# Designing a nanobody against a DUF1934 protein

The target is a DUF1934 domain-containing protein from Eggerthia catenaformis.

Target sequence: MNKQIHYKAIFQNNQNQNKVEYCRIGNYEYQESLHHLSFDIEETPVHISYNEHQVKLVHGTSELNFKKDIEIANSYQTPYGNIEMISKIRNMKADDHKLHLIYDLYQDNHLITTVYLLVKFEDIHS

Starting nanobody, numbered sequentially along the chain: DVQLVESGGGLVQPGGSLRLSCAASESIYILDYFAWYRQGPGEQRELVAVILTERKTIYADSVKGRFTISRDNAKNMVYLLMSNLRPEDTAVYYCNRNDKGPWGQGTQVTVSS

Backbone model:
Amino acid sequence: MNKQIHYKAIFQNNQNQNKVEYCRIGNYEYQESLHHLSFDIEETPVHISYNEHQVKLVHGTSELNFKKDIEIANSYQTPYGNIEMISKIRNMKADDHKLHLIYDLYQDNHLITTVYLLVKFEDIHS
Amino acid sequence: DVQLVESGGGLVQPGGSLRLSCAASESIYILDYFAWYRQGPGEQRELVAVILTERKTIYADSVKGRFTISRDNAKNMVYLLMSNLRPEDTAVYYCNRNDKGPWGQGTQVTVSS
Repeated sequence: MNKQIHYKAIFQNNQNQNKVEYCRIGNYEYQESLHHLSFDIEETPVHISYNEHQVKLVHGTSELNFKKDIEIANSYQTPYGNIEMISKIRNMKADDHKLHLIYDLYQDNHLITTVYLLVKFEDIHS
Repeated sequence: DVQLVESGGGLVQPGGSLRLSCAASESIYILDYFAWYRQGPGEQRELVAVILTERKTIYADSVKGRFTISRDNAKNMVYLLMSNLRPEDTAVYYCNRNDKGPWGQGTQVTVSS
């Protein structure tokens, strides 16, 4: 069903931070024990699937997977080749109204970023 | 939408150096990837360099060892450092985000003795 989606991410690289915030109308469904969110950021489709144990973030054709307590190898696709990264969850809170995910991305055993992601969604008021 | 503005071009002698800049109007996402393309007189636009992450770059064979692409996410900037320039590097240079339009006006680089 349609929801108002609030997306905030803070990307930390050493002592530098970049922040993005978006507010979008998107679609929400609960299927196969996963919460599914779909919306667009700058005309790129974004799909987020999650439950208490796992998260999948899809941005266009690129996909990152996360599981609680486990490091996951990811092959992040681009038109110019793939980026091999390890994802690790630092902390996660997830329910039927929000996903709060703190995660690390590693490339060649080097931490490239820590991301503080908050996605909230609510009914559209009429 | 993020707008990209190229700058830093100019007239330079063979063997010279220039640094091109690409300024983004909004914050750069860490997994955004950027490319420099160029288009010479009467030619099609061709790929020059790609930065996928700060640790993974790709170069056209014609510029390997001479050009360096880099990014500064805190400043919303992407750079192309061009060294040992040759007349065949003469072109309008364009930066691109995530392999999508729109293209900016570009910045002219002219290598002439």

All structures and effects on binding are computed estimates, untested by experiment.

## CDR2 and its neighboring loops

Problem: In trial 1, what do I58V in the binder's CDR2 and R97V in CDR3 do?

Solution: Predicted affinity stays about level, so neither swap is kept. The shorter V58 only grazes target Y80, and V97 loses a salt bridge to target E42. New contacts elsewhere, including binder Y29 against target H59, may compensate.

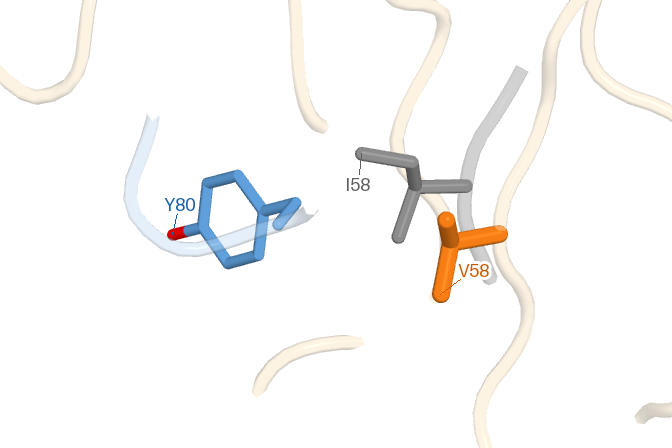
I58V beside target Y80, with the old side chain gray, the new one orange and target residues blue. Throughout, dashed lines are the polar contacts of just the one model drawn; only those that persist from model to model count as bonds in the text.

Problem: How does trial 2 fare, with L31F in CDR1 and R55P in CDR2?

Solution: The pair is predicted to weaken binding and is dropped. Binder F31 keeps target Y76 and trades M85 for S62, L64 and I83, while P55 loses arginine's contact with target H110. Either the bulky ring or the rigid proline could be responsible.

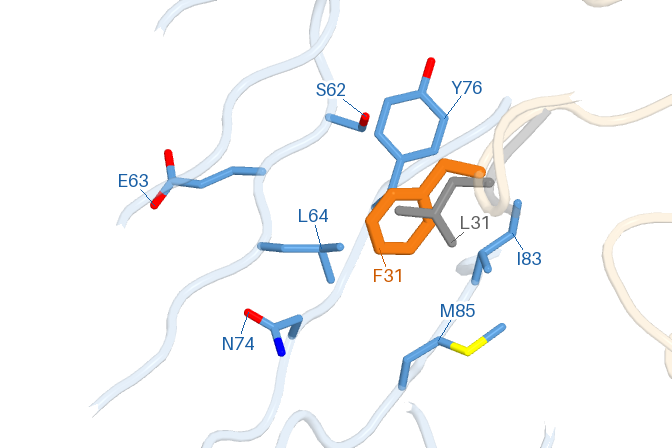
L31F near target S62, L64, Y76, I83 and M85, with the old binder overlaid on the new pose.

Problem: What follows from trial 3's CDR2 swaps, V50E and E54H?

Solution: Predicted affinity decreases sharply, and both are discarded. Binder V50 lay against target Y80, while E54 only brushed target N13. The variant has no reliable pose. Burying a charge beside Y80 is a plausible cost, but H54 may contribute.

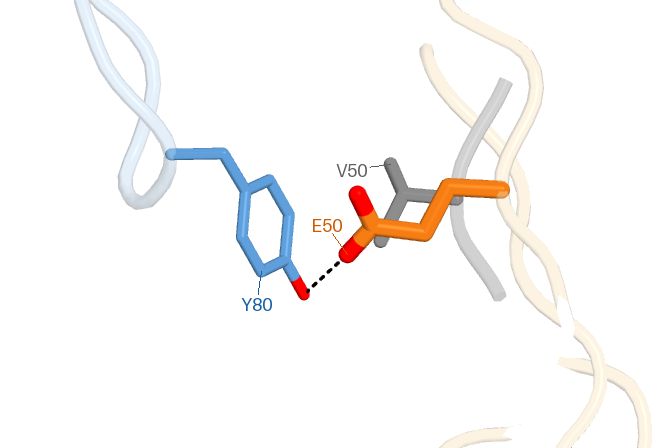
V50E beside target Y80.

## CDR1 and CDR3

Problem: In trial 4, does Y29F in CDR1 matter?

Solution: It is predicted to leave binding much the same and is not kept. The ring still meets target F11 and now also H59, suggesting that the hydroxyl is dispensable.

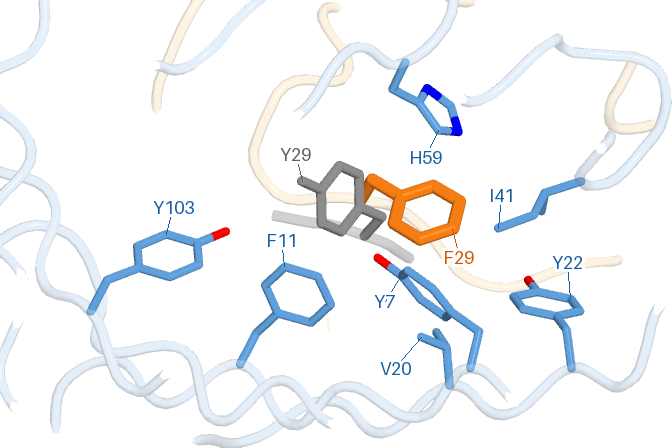
Y29F among target residues including F11, Y22 and H59.

Problem: What does G101E in CDR3 do in trial 5?

Solution: Predicted affinity hardly moves, and the starting design stays. Neither glycine nor glutamate makes a lasting target contact here.

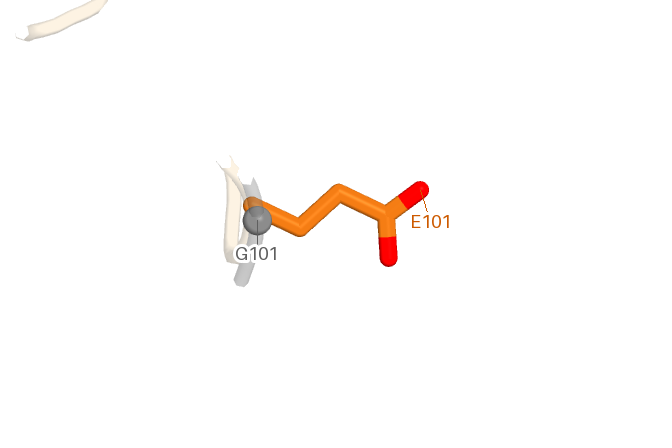
G101E, with no target residue close enough to draw.

Problem: What if Y29F is paired with D99F in CDR3, as in trial 6?

Solution: Binding is predicted to hold steady, so neither is adopted. Binder F29 moves from target F11 to I41 and H59. F99 still rests on target P79 and Y80 but cannot hydrogen-bond to Y80 as aspartate did. Added packing on Y80 by binder A35 and Y37 may offset this.

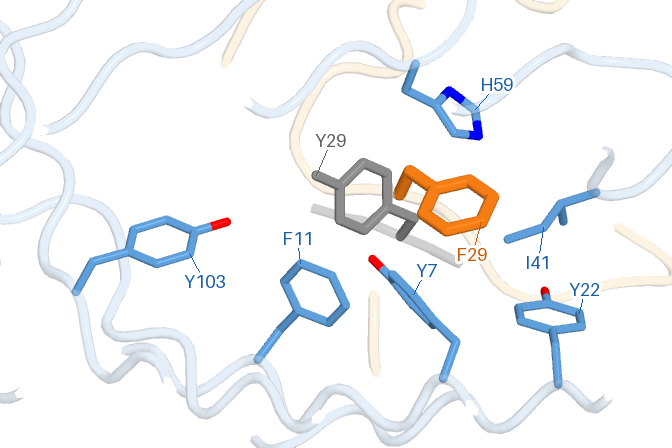
Y29F near target F11, I41 and H59.

Problem: Trial 7 makes K100G in CDR3; what happens?

Solution: Predicted affinity is essentially unchanged, and the swap is set aside. Removing lysine's side chain ends its hydrogen bond to target T44, which appears expendable.

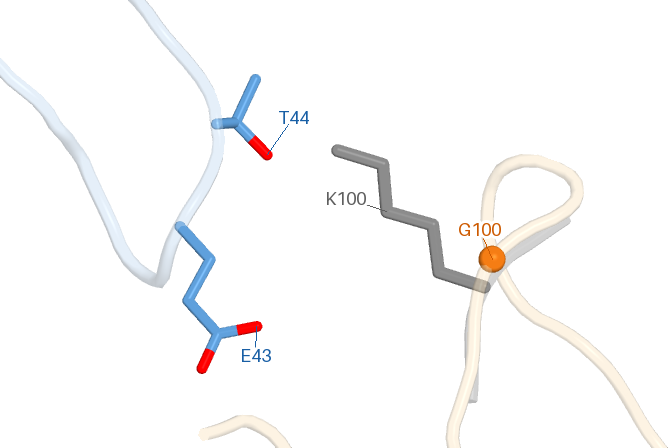
K100G near target E43 and T44.

Problem: How does L31I in CDR1 compare in trial 8?

Solution: No real change in binding is predicted, and leucine stays. Isoleucine keeps target M85 but loses Y76 as the pose shifts. This hydrophobic patch seems to accept either shape.

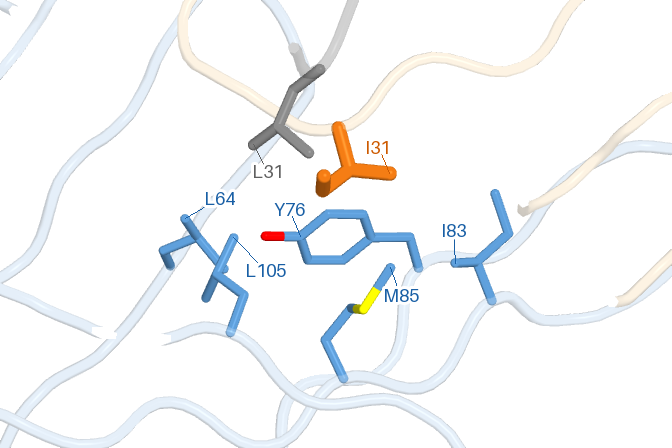
L31I near target L64, Y76 and M85.

## CDR2 and CDR3

Problem: In trial 9, what comes of combining T53A in CDR2 with K100G?

Solution: The pair is predicted to boost binding greatly and becomes the best design so far. Binder A53 keeps target I83 but gives up threonine's hydrogen bond to Q107, and G100 loses target T44. The backbones of binder E54 and R55 now bond to Q107, while binder S27 gains a backbone hydrogen bond with target E42.

Alanine's small size may let CDR2 settle closer. Since K100G alone was neutral, T53A appears important, although it may need its partner.

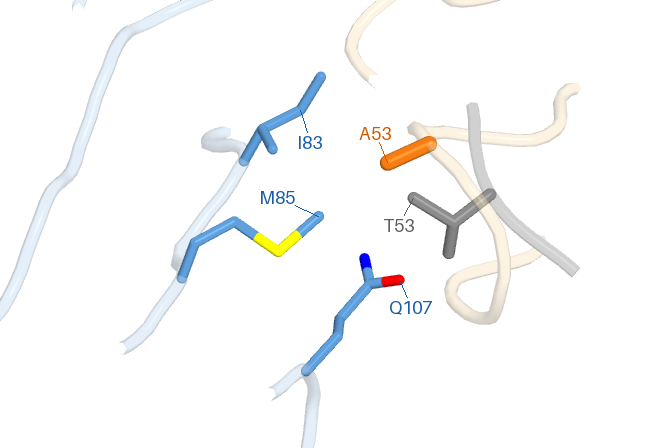
T53A beside target I83, M85 and Q107.

Problem: What does G101E do on this background, in trial 10?

Solution: Predicted affinity increases, and the swap joins T53A and K100G in the best design so far. Position 101 still has no stable target contact, so the interface does not explain the gain. The contrast with trial 5 suggests that a swap's value depends on the surrounding sequence.

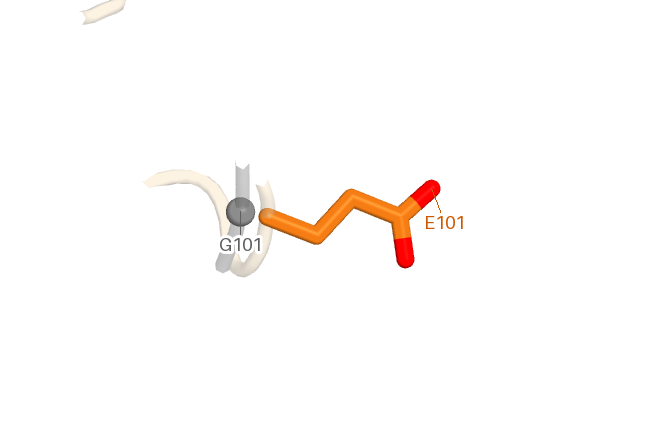
G101E, with no target residue within drawing range.

Problem: What is the effect of R55F in CDR2 with D99V in CDR3, in trial 11?

Solution: Together they are predicted to impair binding and are rejected. Binder R55 lay along target Q107, H110 and I112 and hydrogen-bonded to the first two; phenylalanine retains only I112. V99 adds target Y80 to its P79 contact, but binder I30 loses target L105, I112 and T113. Losing arginine's network is a likely cost, though neither swap is tested alone.

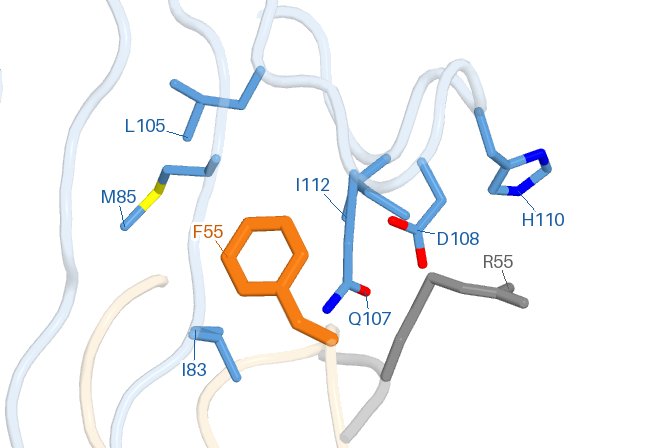
R55F near target Q107, H110 and I112.

Problem: In trial 12, what does shortening a CDR2 side chain with E54D do?

Solution: It is predicted to diminish binding severely, so glutamate stays. Binder D54 keeps the backbone bond to target Q107, adds another hydrogen bond there and touches I83, but leaves I112. The pose shifts, with binder L31 losing target M85 and binder Y33 losing Y76 and I83. The charge is unchanged, so reach and geometry probably matter.

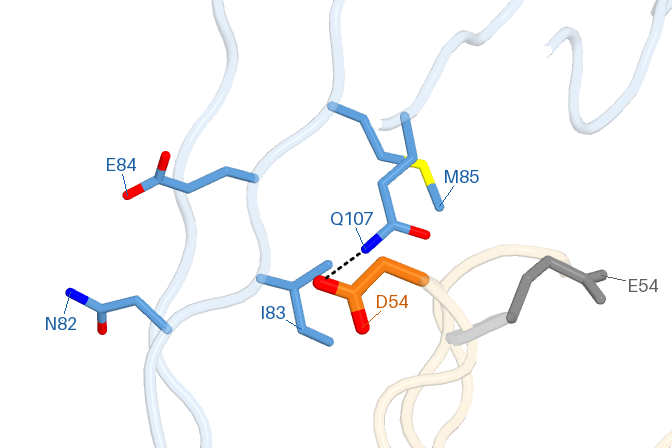
E54D near target I83 and Q107, with the old binder overlaid on the new pose.

## Across the binding loops

Problem: What does trimming CDR1 with I30V do in trial 13?

Solution: Predicted affinity remains similar, and the swap is not kept. Valine holds target F11 and L105 but no longer reaches I112 or T113, contacts that seem to add little.

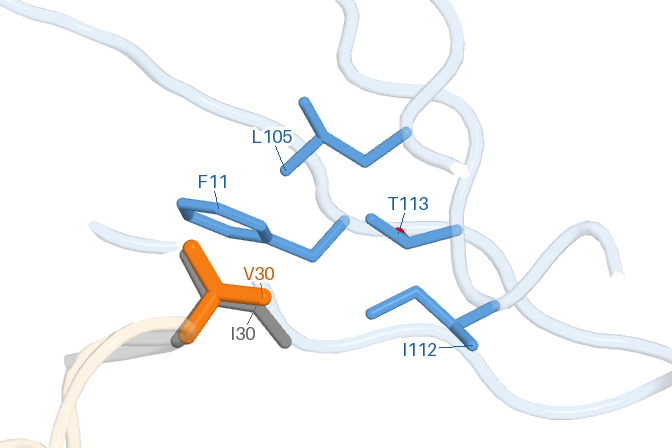
I30V among target F11, L105, I112 and T113.

Problem: How do the CDR1 swaps S27G and Y33R fare in trial 14?

Solution: They are predicted to weaken binding drastically and are dropped. Binder S27 hydrogen-bonded to target Y22 and E42, while Y33 spanned target Y76, T78, P79, Y80 and I83. Glycine lacks the hydroxyl and arginine puts charge on a largely nonpolar surface, but no dependable pose shows which matters more.

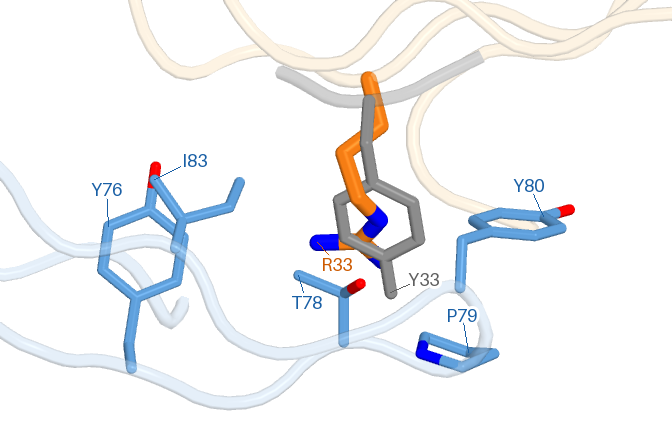
Y33R near target Y76, T78, P79, Y80 and I83.

Problem: Trial 15 pairs Y29S in CDR1 with A53N in CDR2; what results?

Solution: A large decrease in affinity is predicted, and neither is retained. Serine removes the ring that met target H59, and asparagine brings a larger polar group where alanine met target I83. Either could be harmful, and the model finds no trustworthy pose.

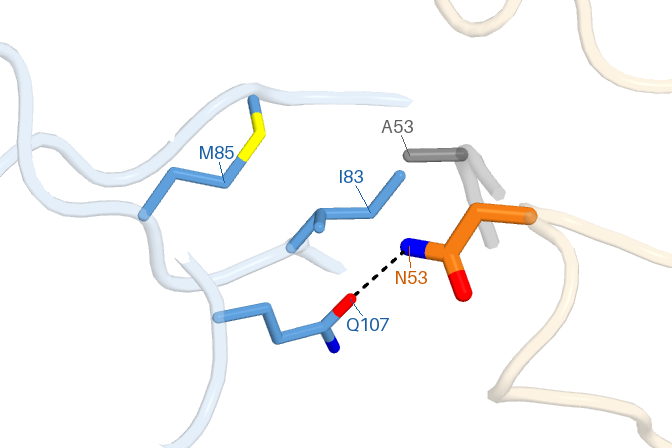
A53N near target I83, M85 and Q107.

Problem: What does D99G in CDR3 do in trial 16?

Solution: Predicted binding is about the same, and aspartate stays. Glycine gives up the contact with target P79, which apparently contributes little.

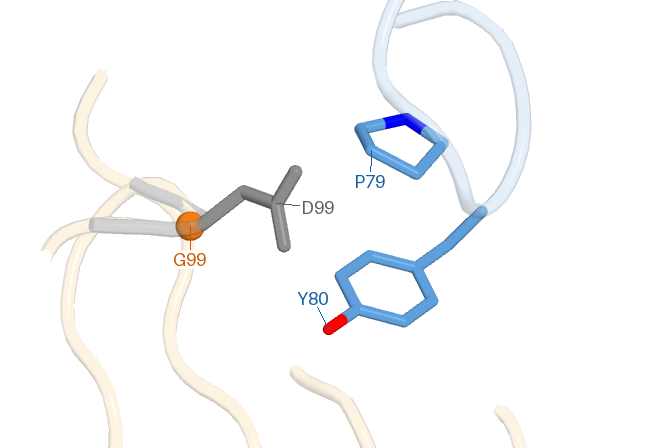
D99G near target P79 and Y80.

## The whole interface

The best design overall comes from trial 10. It carries T53A, K100G and G101E and is predicted to bind far more strongly than the start.

Final sequence: DVQLVESGGGLVQPGGSLRLSCAASESIYILDYFAWYRQGPGEQRELVAVILAERKTIYADSVKGRFTISRDNAKNMVYLLMSNLRPEDTAVYYCNRNDGEPWGQGTQVTVSS

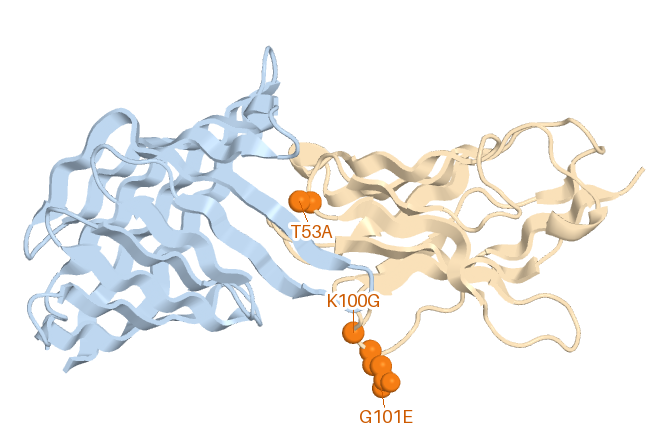
The final complex, with the target pale blue, the binder pale orange and changed side chains as orange spheres.

The predictions favor a hydrophobic and aromatic cradle for target Y80, formed by binder Y33, A35, Y37, L47, V50, L52 and I58. In CDR1, they favor aliphatic side chains at 30 and 31 against target F11, L105 and M85, an aromatic ring at 29 by target H59, and S27 bonding to target Y22 and E42.

In CDR2, the favored arrangement is a small alanine at 53 against target I83, followed by E54 and R55, which reach target I112 and bond to Q107 through their backbones. CDR3 appears tolerant at 99, while G100 and E101 are favored in combination with A53.

The clearest swap to avoid is E54D. Charge at 33 or 50, a larger polar residue at 53, and loss of S27, the ring at 29 or R55 also look unfavorable, though each was tried only alongside another swap.